The target was an HTH TetR-type domain-containing protein from Vibrio, possibly represented here by a single domain. Its binding site lay almost entirely on helices and mixed hydrophobic side chains with charged and polar ones.

Target sequence: MARISAVEKERKKRIYDAVIFNIFINEGWEYITYERLSTELDVRKSTLQGYYPTRAHFSTALQDKVLPLMIEKLNFANKDAFIDSWQQALMEKRFLMVIRMFIGSALSPETSNGTRQSLNHLQREMQRTMSQEEADSAIRAVMGDSMVFIINQ

Starting nanobody: QVQLVESGGGLVQAGGSLTLSCVASGRTLSILTMGWFRQAPGKEREFVAAINTIFGGTNYADSVKGRFTISRDDAKNTVYLQMNSLKPEETAVYYCAASVSLTPSTRLEDYDYWGQGTQVTVSS

Modelled complex:
């Protein structure tokens, strides 16, 4: 049997994922590096590569954390409330960081599963109070609003 | 690697107030939630309150809602529990806990780090 059990490896991954998320939400994606994590966690880069074989694998640390963060900032009462709350949330650095990540993922040759799952969850939350057509329209509006906001920074 | 140190416990009269603090040190970037549990003599450790350290989402045990307030000072890696209108049955050791999850959970098994506790005694 390996020295580290599957249970212990998963426990460590949960810790490493939390540090990655903390750096992401406070500093941004470009600050997540093997060197930074090695320093913050006091583990060798080779150990980290066993959990995250490439830099792109760091996104697995964010998969289940993004949507709860967005839900806390948004008003799902109706389409107009949703759009208004999104426009206000763009003023917050942490929310904007999440939106930049979504847009970046969409622009890459292979959109991550985490990005697709997050969008699907958001659409389901919206459809609890609005029609599918209203939710789709709102999503298009807020993505446009986000792009214009980012361009004007 | 993460150490949690509680302070602010002591003796207080029923109806009084007390503020507990918990300072996190070490590799604290792993901490996404902090909270408080308590254990009275001969009883199970029970949830009191927790706070998400990113957006400030809170969760409180029903028995303390409206009387206790959890808050965090981001700059000091410190969480506070303001306890008002204290009752004798709230006499317990209060433990600080921290989690790598964003969810301010009520379950002990969801917390990854624990302090040594601070005694609160509420006299009748």
């Amino acid at each position: 049997m390996a020295r580290i059990s599957a249970v212990e490896k998963e426990r460590k991954k949960r810790i490493y994922d939390a540090v990655i998320f903390n750096i992401f939400i406070n500093e941004g994606w470009e600050y997540i590096t093997y060197e930074r994590l090695s320093t913050e966690l006091d583990v060798r880069k080779s150990t980290l590569q066993g959990y995250y074989p490439t830099r792109a694998h760091f996104s697995t640390a964010l998969q289940d954390k993004v949507l709860p963060l967005m839900i806390e900032k948004l008003n799902f009462a109706n389409k107009d409330a949703f759009i208004d709350s999104w426009q206000q949330a763009l003023m917050e650095k942490r929310f904007l960081m999440v939106i930049r990540m979504f847009i970046g993922s969409a622009l890459s040759p292979e959109t991550s599963n985490g990005t697709r799952q997050s969008l699907n969850h958001l659409q389901r939350e919206m459809q609890r109070t609005m029609s599918q057509e209203e939710a789709d329209s709102a999503i298009r509006a807020v993505m446009g609003d986000s792009m214009v906001f980012i361009i004007n920074q | 690697q993460v150490q949690l140190v509680e302070s602010g416990g002591g003796l207080v009269q029923a109806g009084g107030s007390l503020t507990l603090s918990c300072v996190a040190s070490g590799r604290t970037l792993s901490i996404l939630t902090m909270g408080w549990f308590r254990q009275a003599p001969g009883k199970e450790r029970e949830f009191v309150a927790a706070i998400n350290t990113i957006f400030g989402g809170t969760n409180y045990a029903d028995s303390v809602k409206g009387r206790f307030t959890i808050s965090r000072d981001d700059a000091k890696n410190t969480v506070y529990l303001q306890m008002n209108s204290l009752k004798p049955e709230e006499t317990a050791v209060y433990y600080c806990a921290a989690s790598v999850s964003l969810t301010p959970s009520t379950r002990l098994e969801d917390y990854d780090y624990w302090g040594q506790g601070t005694q609160v005694t509420v006299s009748s």

Residues are numbered sequentially along each chain, without an antibody numbering scheme. Every structure, gain, loss and tie described here was estimated by computation, not measured. Each mutant was compared with the parent sequence, meaning the best design up to that point.

## Mutant 1: R27N/I54V

In the nanobody's CDR1, Arg27 formed a salt bridge with target Asp42. In CDR2, Ile54 lay against target Phe21, Ile25 and Arg94, with a backbone hydrogen bond to the arginine.

The mutant came out ahead in the prediction and became the parent sequence. Asn27 gave up the salt bridge, while Val54 kept the backbone bond and rested on target Leu69. Binder Asn52 gained a hydrogen bond to target Glu72, so the smaller valine may have let CDR2 settle differently.

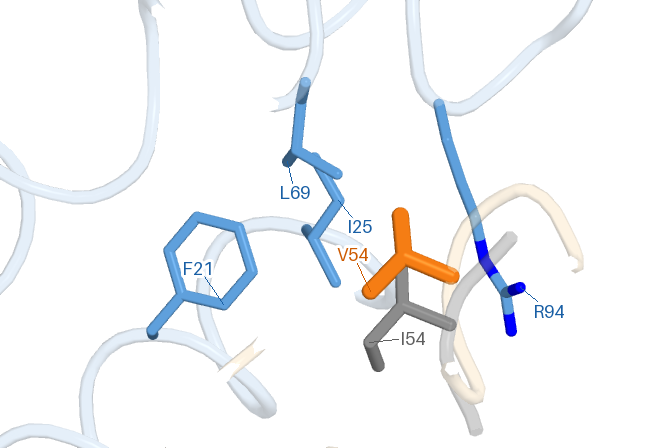
I54V beside target Phe21, Ile25, Leu69 and Arg94, with the old side chain gray, the new one orange and target residues blue. These views use one predicted model apiece and draw its polar contacts as dashes; the discussion ignores those that don't recur across predictions.

## Mutant 2: L29V/V54A/Y113F

Binder Leu29 touched target Val19, Asn22 and Glu40, Val54 met target Leu69, and Tyr113 in CDR3 grazed target Ile15.

The predicted effect was strongly negative, and no reliable complex emerged. Shortening two hydrophobic side chains may have left the interface underfilled, although no replacement could be blamed individually.

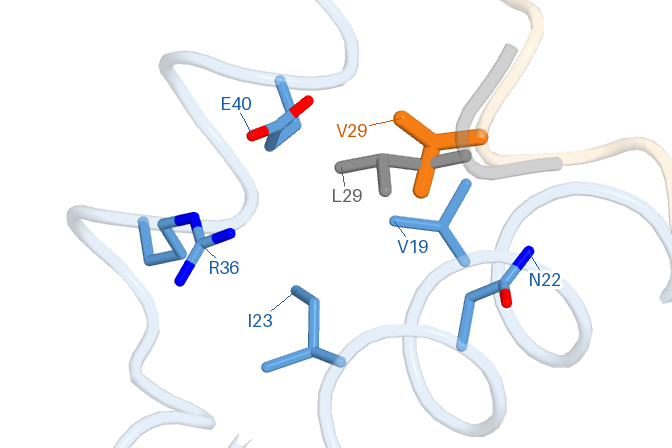
L29V with target Val19, Asn22, Ile23, Arg36 and Glu40.

## Mutant 3: I31R/F55H

Binder Ile31 only brushed target Asn22, whereas Phe55 nestled among target Leu69, Glu72, Lys73, Arg94 and Phe95.

This pair fell far behind in the prediction, with its placement uncertain. Charged target residues still offer greasy stretches of side chain, which polar histidine may have covered poorly. The added arginine could also have been responsible.

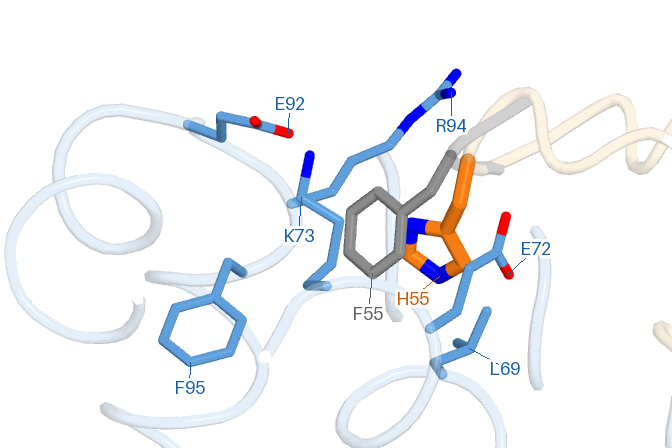
F55H overlaid on the parent's pose, near target Leu69, Glu72, Lys73, Arg94 and Phe95.

## Mutant 4: N27F/T33A/G56H

Binder Asn27 skimmed target Val19, Glu40 and Leu41, Thr33 had no lasting contact, and Gly56 grazed target Glu72.

The predicted effect was positive, and all three replacements were carried forward. Phe27 settled onto target Val19 and Leu41, a hydrophobic match that plausibly helped, while Ala33 and His56 added little direct contact. Binder Ile31 gained a backbone hydrogen bond to target Asn22, and Ser101 bonded to target Arg14, though Val100 and Leu102 lost some packing.

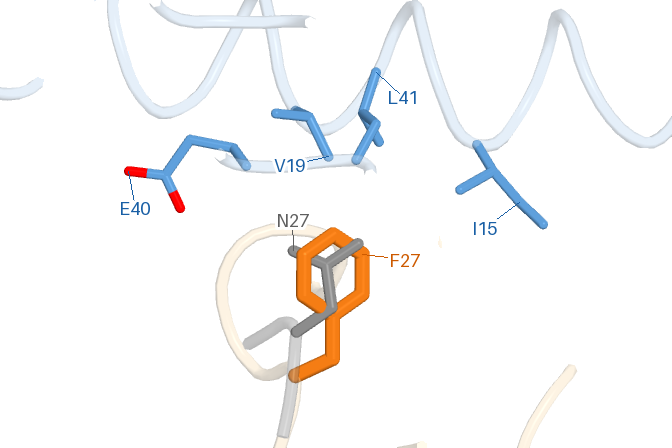
N27F with target Ile15, Val19, Glu40 and Leu41.

## Mutant 5: V54I/F55Y

Binder Val54 rested on target Leu69, and Phe55 occupied the patch spanning target Leu69, Glu72, Lys73, Arg94 and Phe95.

The prediction put this mutant far behind. Ile54 reached target Phe21 and Ile25, but Tyr55 held only Leu69 and Glu72. Hydrogen bonds from binder Ile31, Asn52 and Thr53 disappeared, suggesting that the extra bulk displaced the loops.

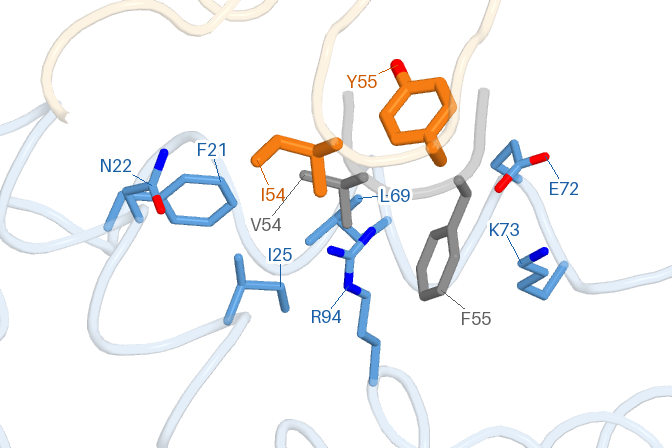
V54I/F55Y with target Phe21, Ile25, Leu69, Glu72, Lys73 and Arg94.

## Mutant 6: F27L/V54F

Binder Phe27 covered target Val19 and Leu41, while Val54 touched target Leu69.

Here the predicted effect was negative. Leu27 kept the same partners, and Phe54 spread over target Phe21, Ile25, Val66, Arg94 and Val98. However, binder Asn52 and Gly57 lost their hydrogen bonds to target Glu72, as did Ser101 to target Arg14. The broader packing apparently did not repay those losses.

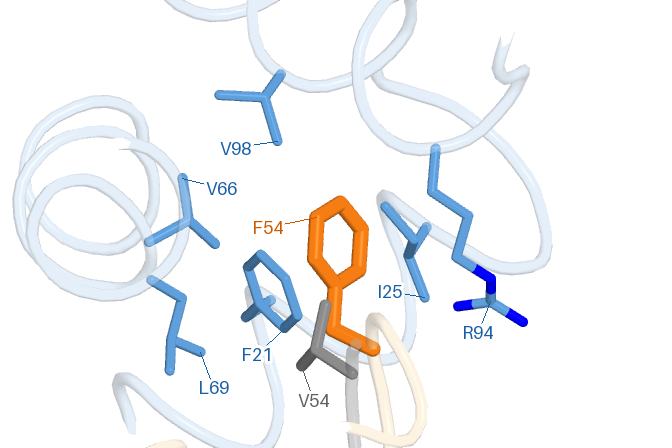
V54F with target Phe21, Ile25, Val66, Leu69, Arg94 and Val98.

## Mutant 7: L29N/V100A

Binder Leu29 lay against target Val19, Asn22, Ile23 and Glu40, its backbone bonded to Asn22. Val100 leaned on target Arg14.

The prediction was essentially a tie, and the parent sequence stayed. Asn29 kept the backbone bond and traded packing for a hydrogen bond to target Glu40. Ala100 touched target Arg14 and Ile15, while Ser101 lost its bond to Arg14. Gains and losses may have cancelled.

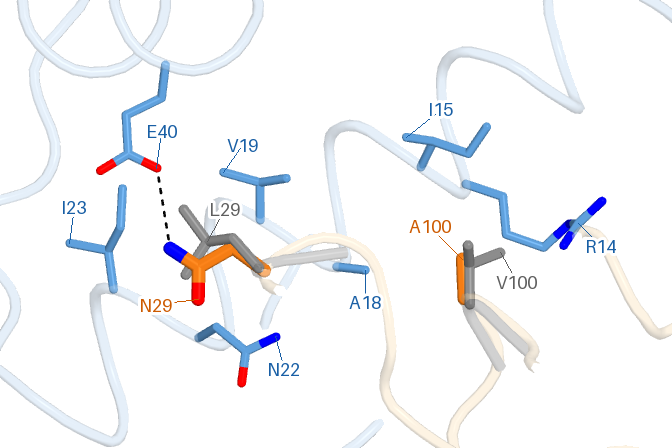
L29N/V100A with target Arg14, Ile15, Ala18, Val19, Asn22 and Glu40.

## Mutant 8: F55L/T106G

Binder Phe55 sat among target Leu69, Glu72, Lys73, Arg94 and Phe95. Thr106 in CDR3 had no persistent partner.

The mutant came out ahead in the prediction and became the new parent sequence. Leu55 kept the same neighbours, so an aromatic ring was not required, and Gly106 remained out of steady contact. Leucine may have fitted more comfortably, or glycine may have relaxed CDR3, but the contacts did not explain the gain.

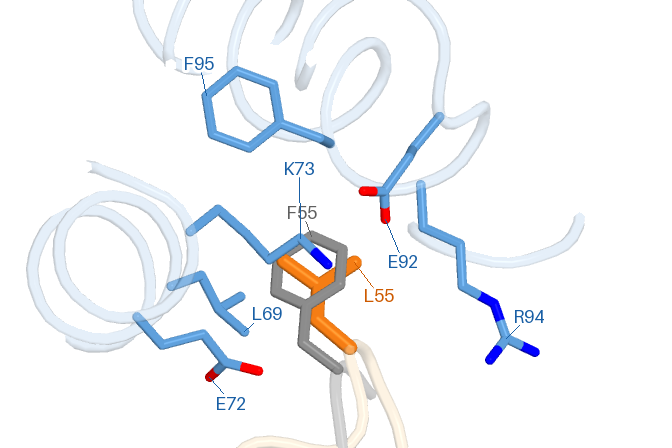
F55L with target Leu69, Glu72, Lys73, Arg94 and Phe95.

## Mutant 9: L29V/S30T/T53S

Binder Leu29 touched target Val19, Asn22 and Glu40, and Ser30 lightly contacted the helix carrying Asn22. The backbone of Thr53 bonded to target Arg94.

Conservative as these replacements were, the predicted effect was sharply negative. Thr30 remained peripheral and Ser53 kept its bond, but Val29 held only target Asn22, and binder Ile31 lost its bond to that residue. Valine probably lacked the reach toward Glu40 that leucine and asparagine both had.

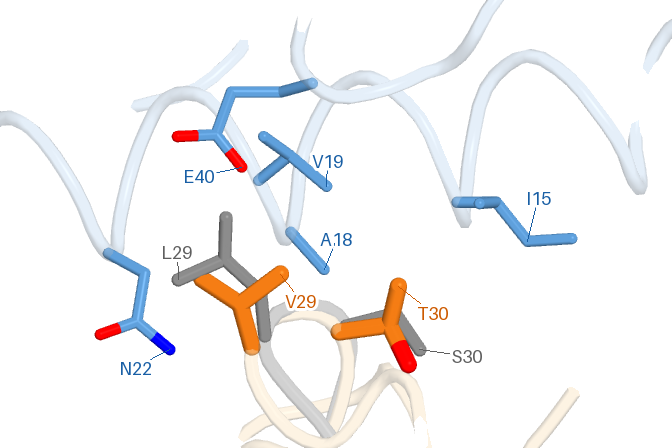
L29V/S30T with target Ile15, Ala18, Val19, Asn22 and Glu40.

## Mutant 10: L55I/G57A/S99E

Binder Leu55 filled the patch around target Leu69 and Phe95, Gly57 made a backbone hydrogen bond to target Glu72, and Ser99 grazed target Arg14.

The mutant trailed by a wide margin in the prediction and had no dependable binding geometry. Isoleucine branches closer to the backbone than leucine, and alanine restricts turns that glycine allows, so either may have distorted CDR2.

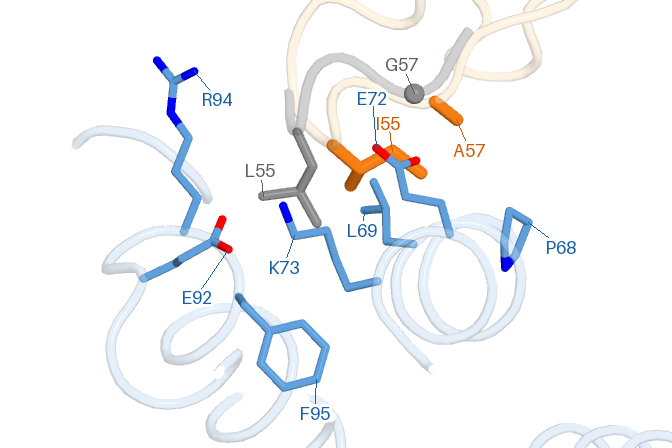
L55I/G57A overlaid on the parent's pose, near target Leu69, Glu72, Lys73, Arg94 and Phe95.

## Mutant 11: I31L/T53L/V100E

The backbones of binder Ile31 and Thr53 bonded to target Asn22 and Arg94, respectively, and Val100 rested against target Arg14.

A large negative effect was predicted. Both backbone bonds survived, and Glu100 formed a salt bridge with target Arg14 and touched Ile15, but Ser101 lost its bond to Arg14. Partly burying a charge can cost more than pairing it returns, though the contacts did not account for so large a drop.

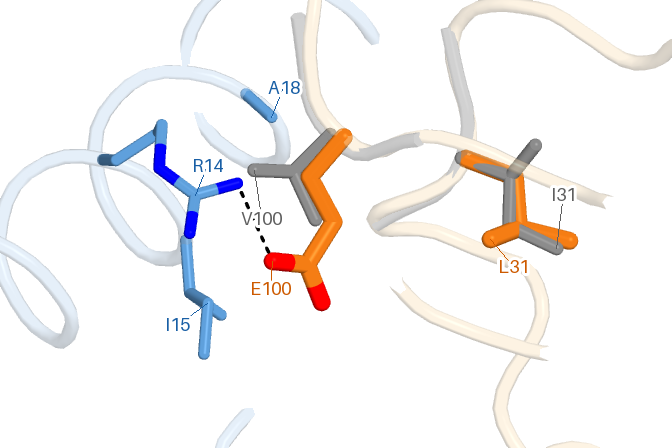
V100E/I31L with target Arg14, Ile15 and Ala18.

## Mutant 12: L55I/S99D/L102I

Binder Leu55 and Leu102 both touched target Leu69, with Leu102 also meeting target Lys65. Ser99 sat at the edge of target Arg14.

The prediction left this mutant far behind, without a trustworthy pose. As in mutant 10, isoleucine at 55 came with an acidic residue at 99, so their effects could not be separated. The altered branching at 102 may also have disturbed packing.

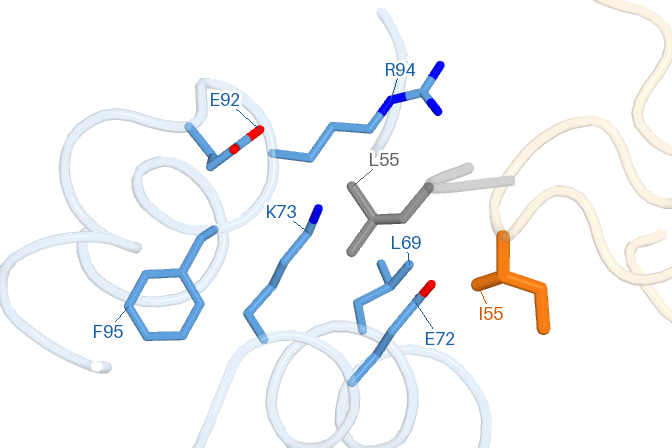
L55I with target Leu69, Glu72, Lys73, Arg94 and Phe95.

## Mutant 13: L55Y/S99K/S101Q

Binder Leu55 lay in the patch beside target Phe95. Ser99 brushed target Arg14, and Ser101 hydrogen-bonded to it.

The predicted effect was heavily negative. Tyr55 kept most neighbours and bonded to the backbone of target Phe95, Lys99 found no steady partner, and Gln101 merely leaned on Arg14. Salt bridges from binder Asp74 to target Arg94 and binder Asp112 to target Arg14 vanished, along with Ile31's backbone bond. The larger side chains may have pried these pairs apart.

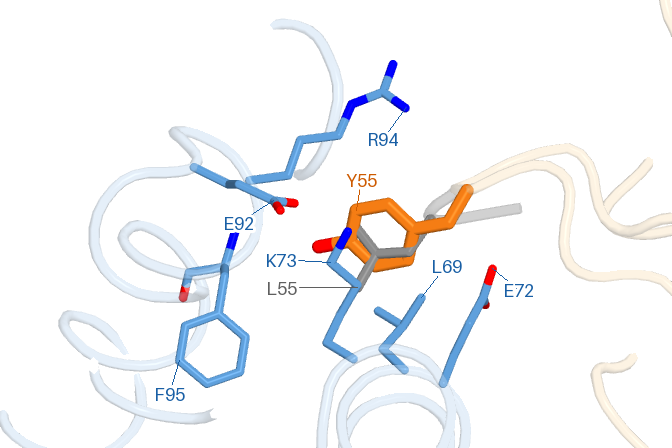
L55Y with target Leu69, Glu72, Lys73, Arg94 and Phe95.

## Mutant 14: L32Y/T53W/S99Y

Binder Leu32 was tucked against target Ala18, Phe21 and Lys65. Thr53 bonded through its backbone to target Arg94, and Ser99 grazed target Arg14.

This combination finished far behind in the prediction, and its position on the target was unresolved. Three bulky aromatic side chains may have exceeded the available room.

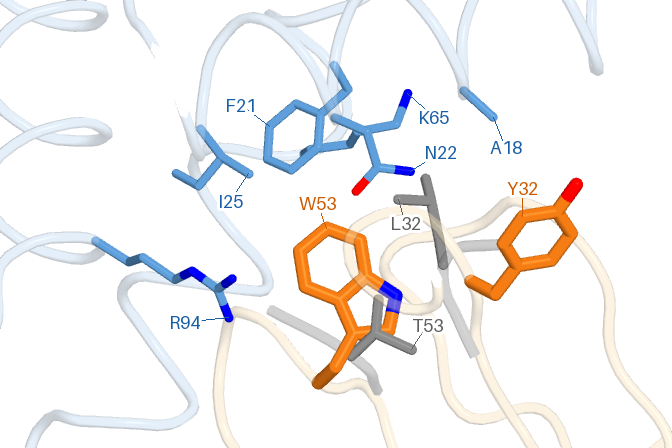
L32Y/T53W overlaid on the parent's pose, near target Ala18, Phe21, Asn22, Lys65 and Arg94.

## Mutant 15: L29E/I31Q/L102W

Binder Leu29 and Ile31 both made backbone bonds to target Asn22, and Leu29 also touched target Val19 and Glu40. Leu102 lay on target Lys65 and Leu69.

The effect was predicted to be severely negative, with no convincing complex. Glu29 may have been repelled by target Glu40, and tryptophan may have crowded the space that Leu102 filled.

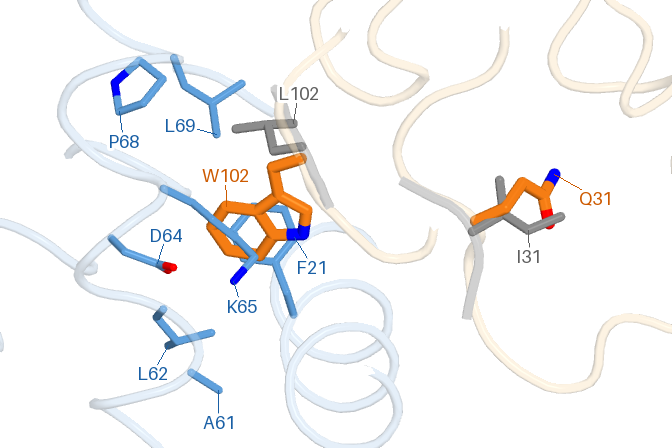
L102W/I31Q overlaid on the parent's pose, near target Phe21, Lys65, Pro68 and Leu69.

## Mutant 16: L55R/H56K/L102I

Binder Leu55 touched target Leu69, Glu72, Lys73, Arg94 and Phe95, His56 skimmed Glu72, and Leu102 met target Lys65 and Leu69.

The mutant came out far behind in the prediction and could not be placed reliably. Added positive charge near target Lys73 and Arg94 may have outweighed any attraction to Glu72.

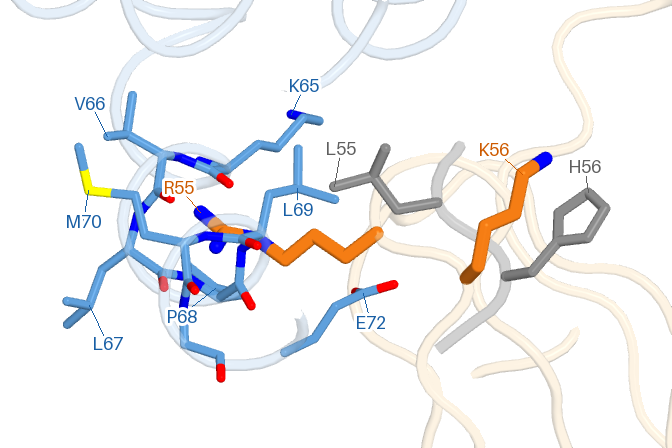
L55R/H56K overlaid on the parent's pose, near target Lys65, Pro68, Leu69 and Glu72.

## What the predictions favored

The best design was mutant 8, carrying R27F/T33A/I54V/F55L/G56H/T106G relative to the start. It came out far ahead of the starting nanobody in the prediction, with a confidently modelled interface.

Final sequence: QVQLVESGGGLVQAGGSLTLSCVASGFTLSILAMGWFRQAPGKEREFVAAINTVLHGTNYADSVKGRFTISRDDAKNTVYLQMNSLKPEETAVYYCAASVSLTPSGRLEDYDYWGQGTQVTVSS

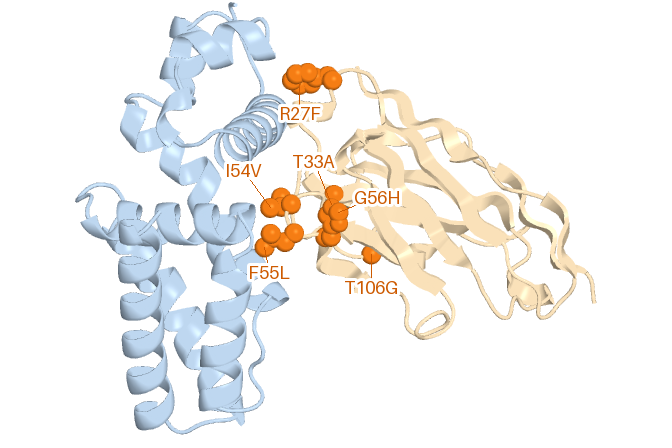
The final complex, with the target pale blue, the binder pale orange and side chains that differ from the start as orange spheres.

Because replacements always came in groups, preferences at single positions remained inferences. In CDR1, the predictions favored phenylalanine at 27 over target Val19 and Leu41, leucine at 29 reaching target Glu40 (asparagine appeared tolerable), and leucine at 32 against target Ala18 and Phe21. In CDR2, they favored compact Val54 against target Phe21, Ile25 and Leu69, with Leu55 beside target Phe95. In CDR3, Leu102 covered target Lys65 and Leu69.

Polar anchors surrounded this packing. The binder backbone at 29 and 31 held target Asn22, while Asn52 and Gly57 held target Glu72. The backbone at 53 and 54, together with framework Asp74, engaged target Arg94, and Val100, Ser101 and Asp112 met target Arg14.

The predictions disfavored mutants with valine at 29, alanine or more bulk at 54, isoleucine or polar side chains at 55, and charged or large residues at 99. Above all, they favored modestly sized hydrophobic side chains in CDR2 that left the surrounding hydrogen bonds and salt bridges intact.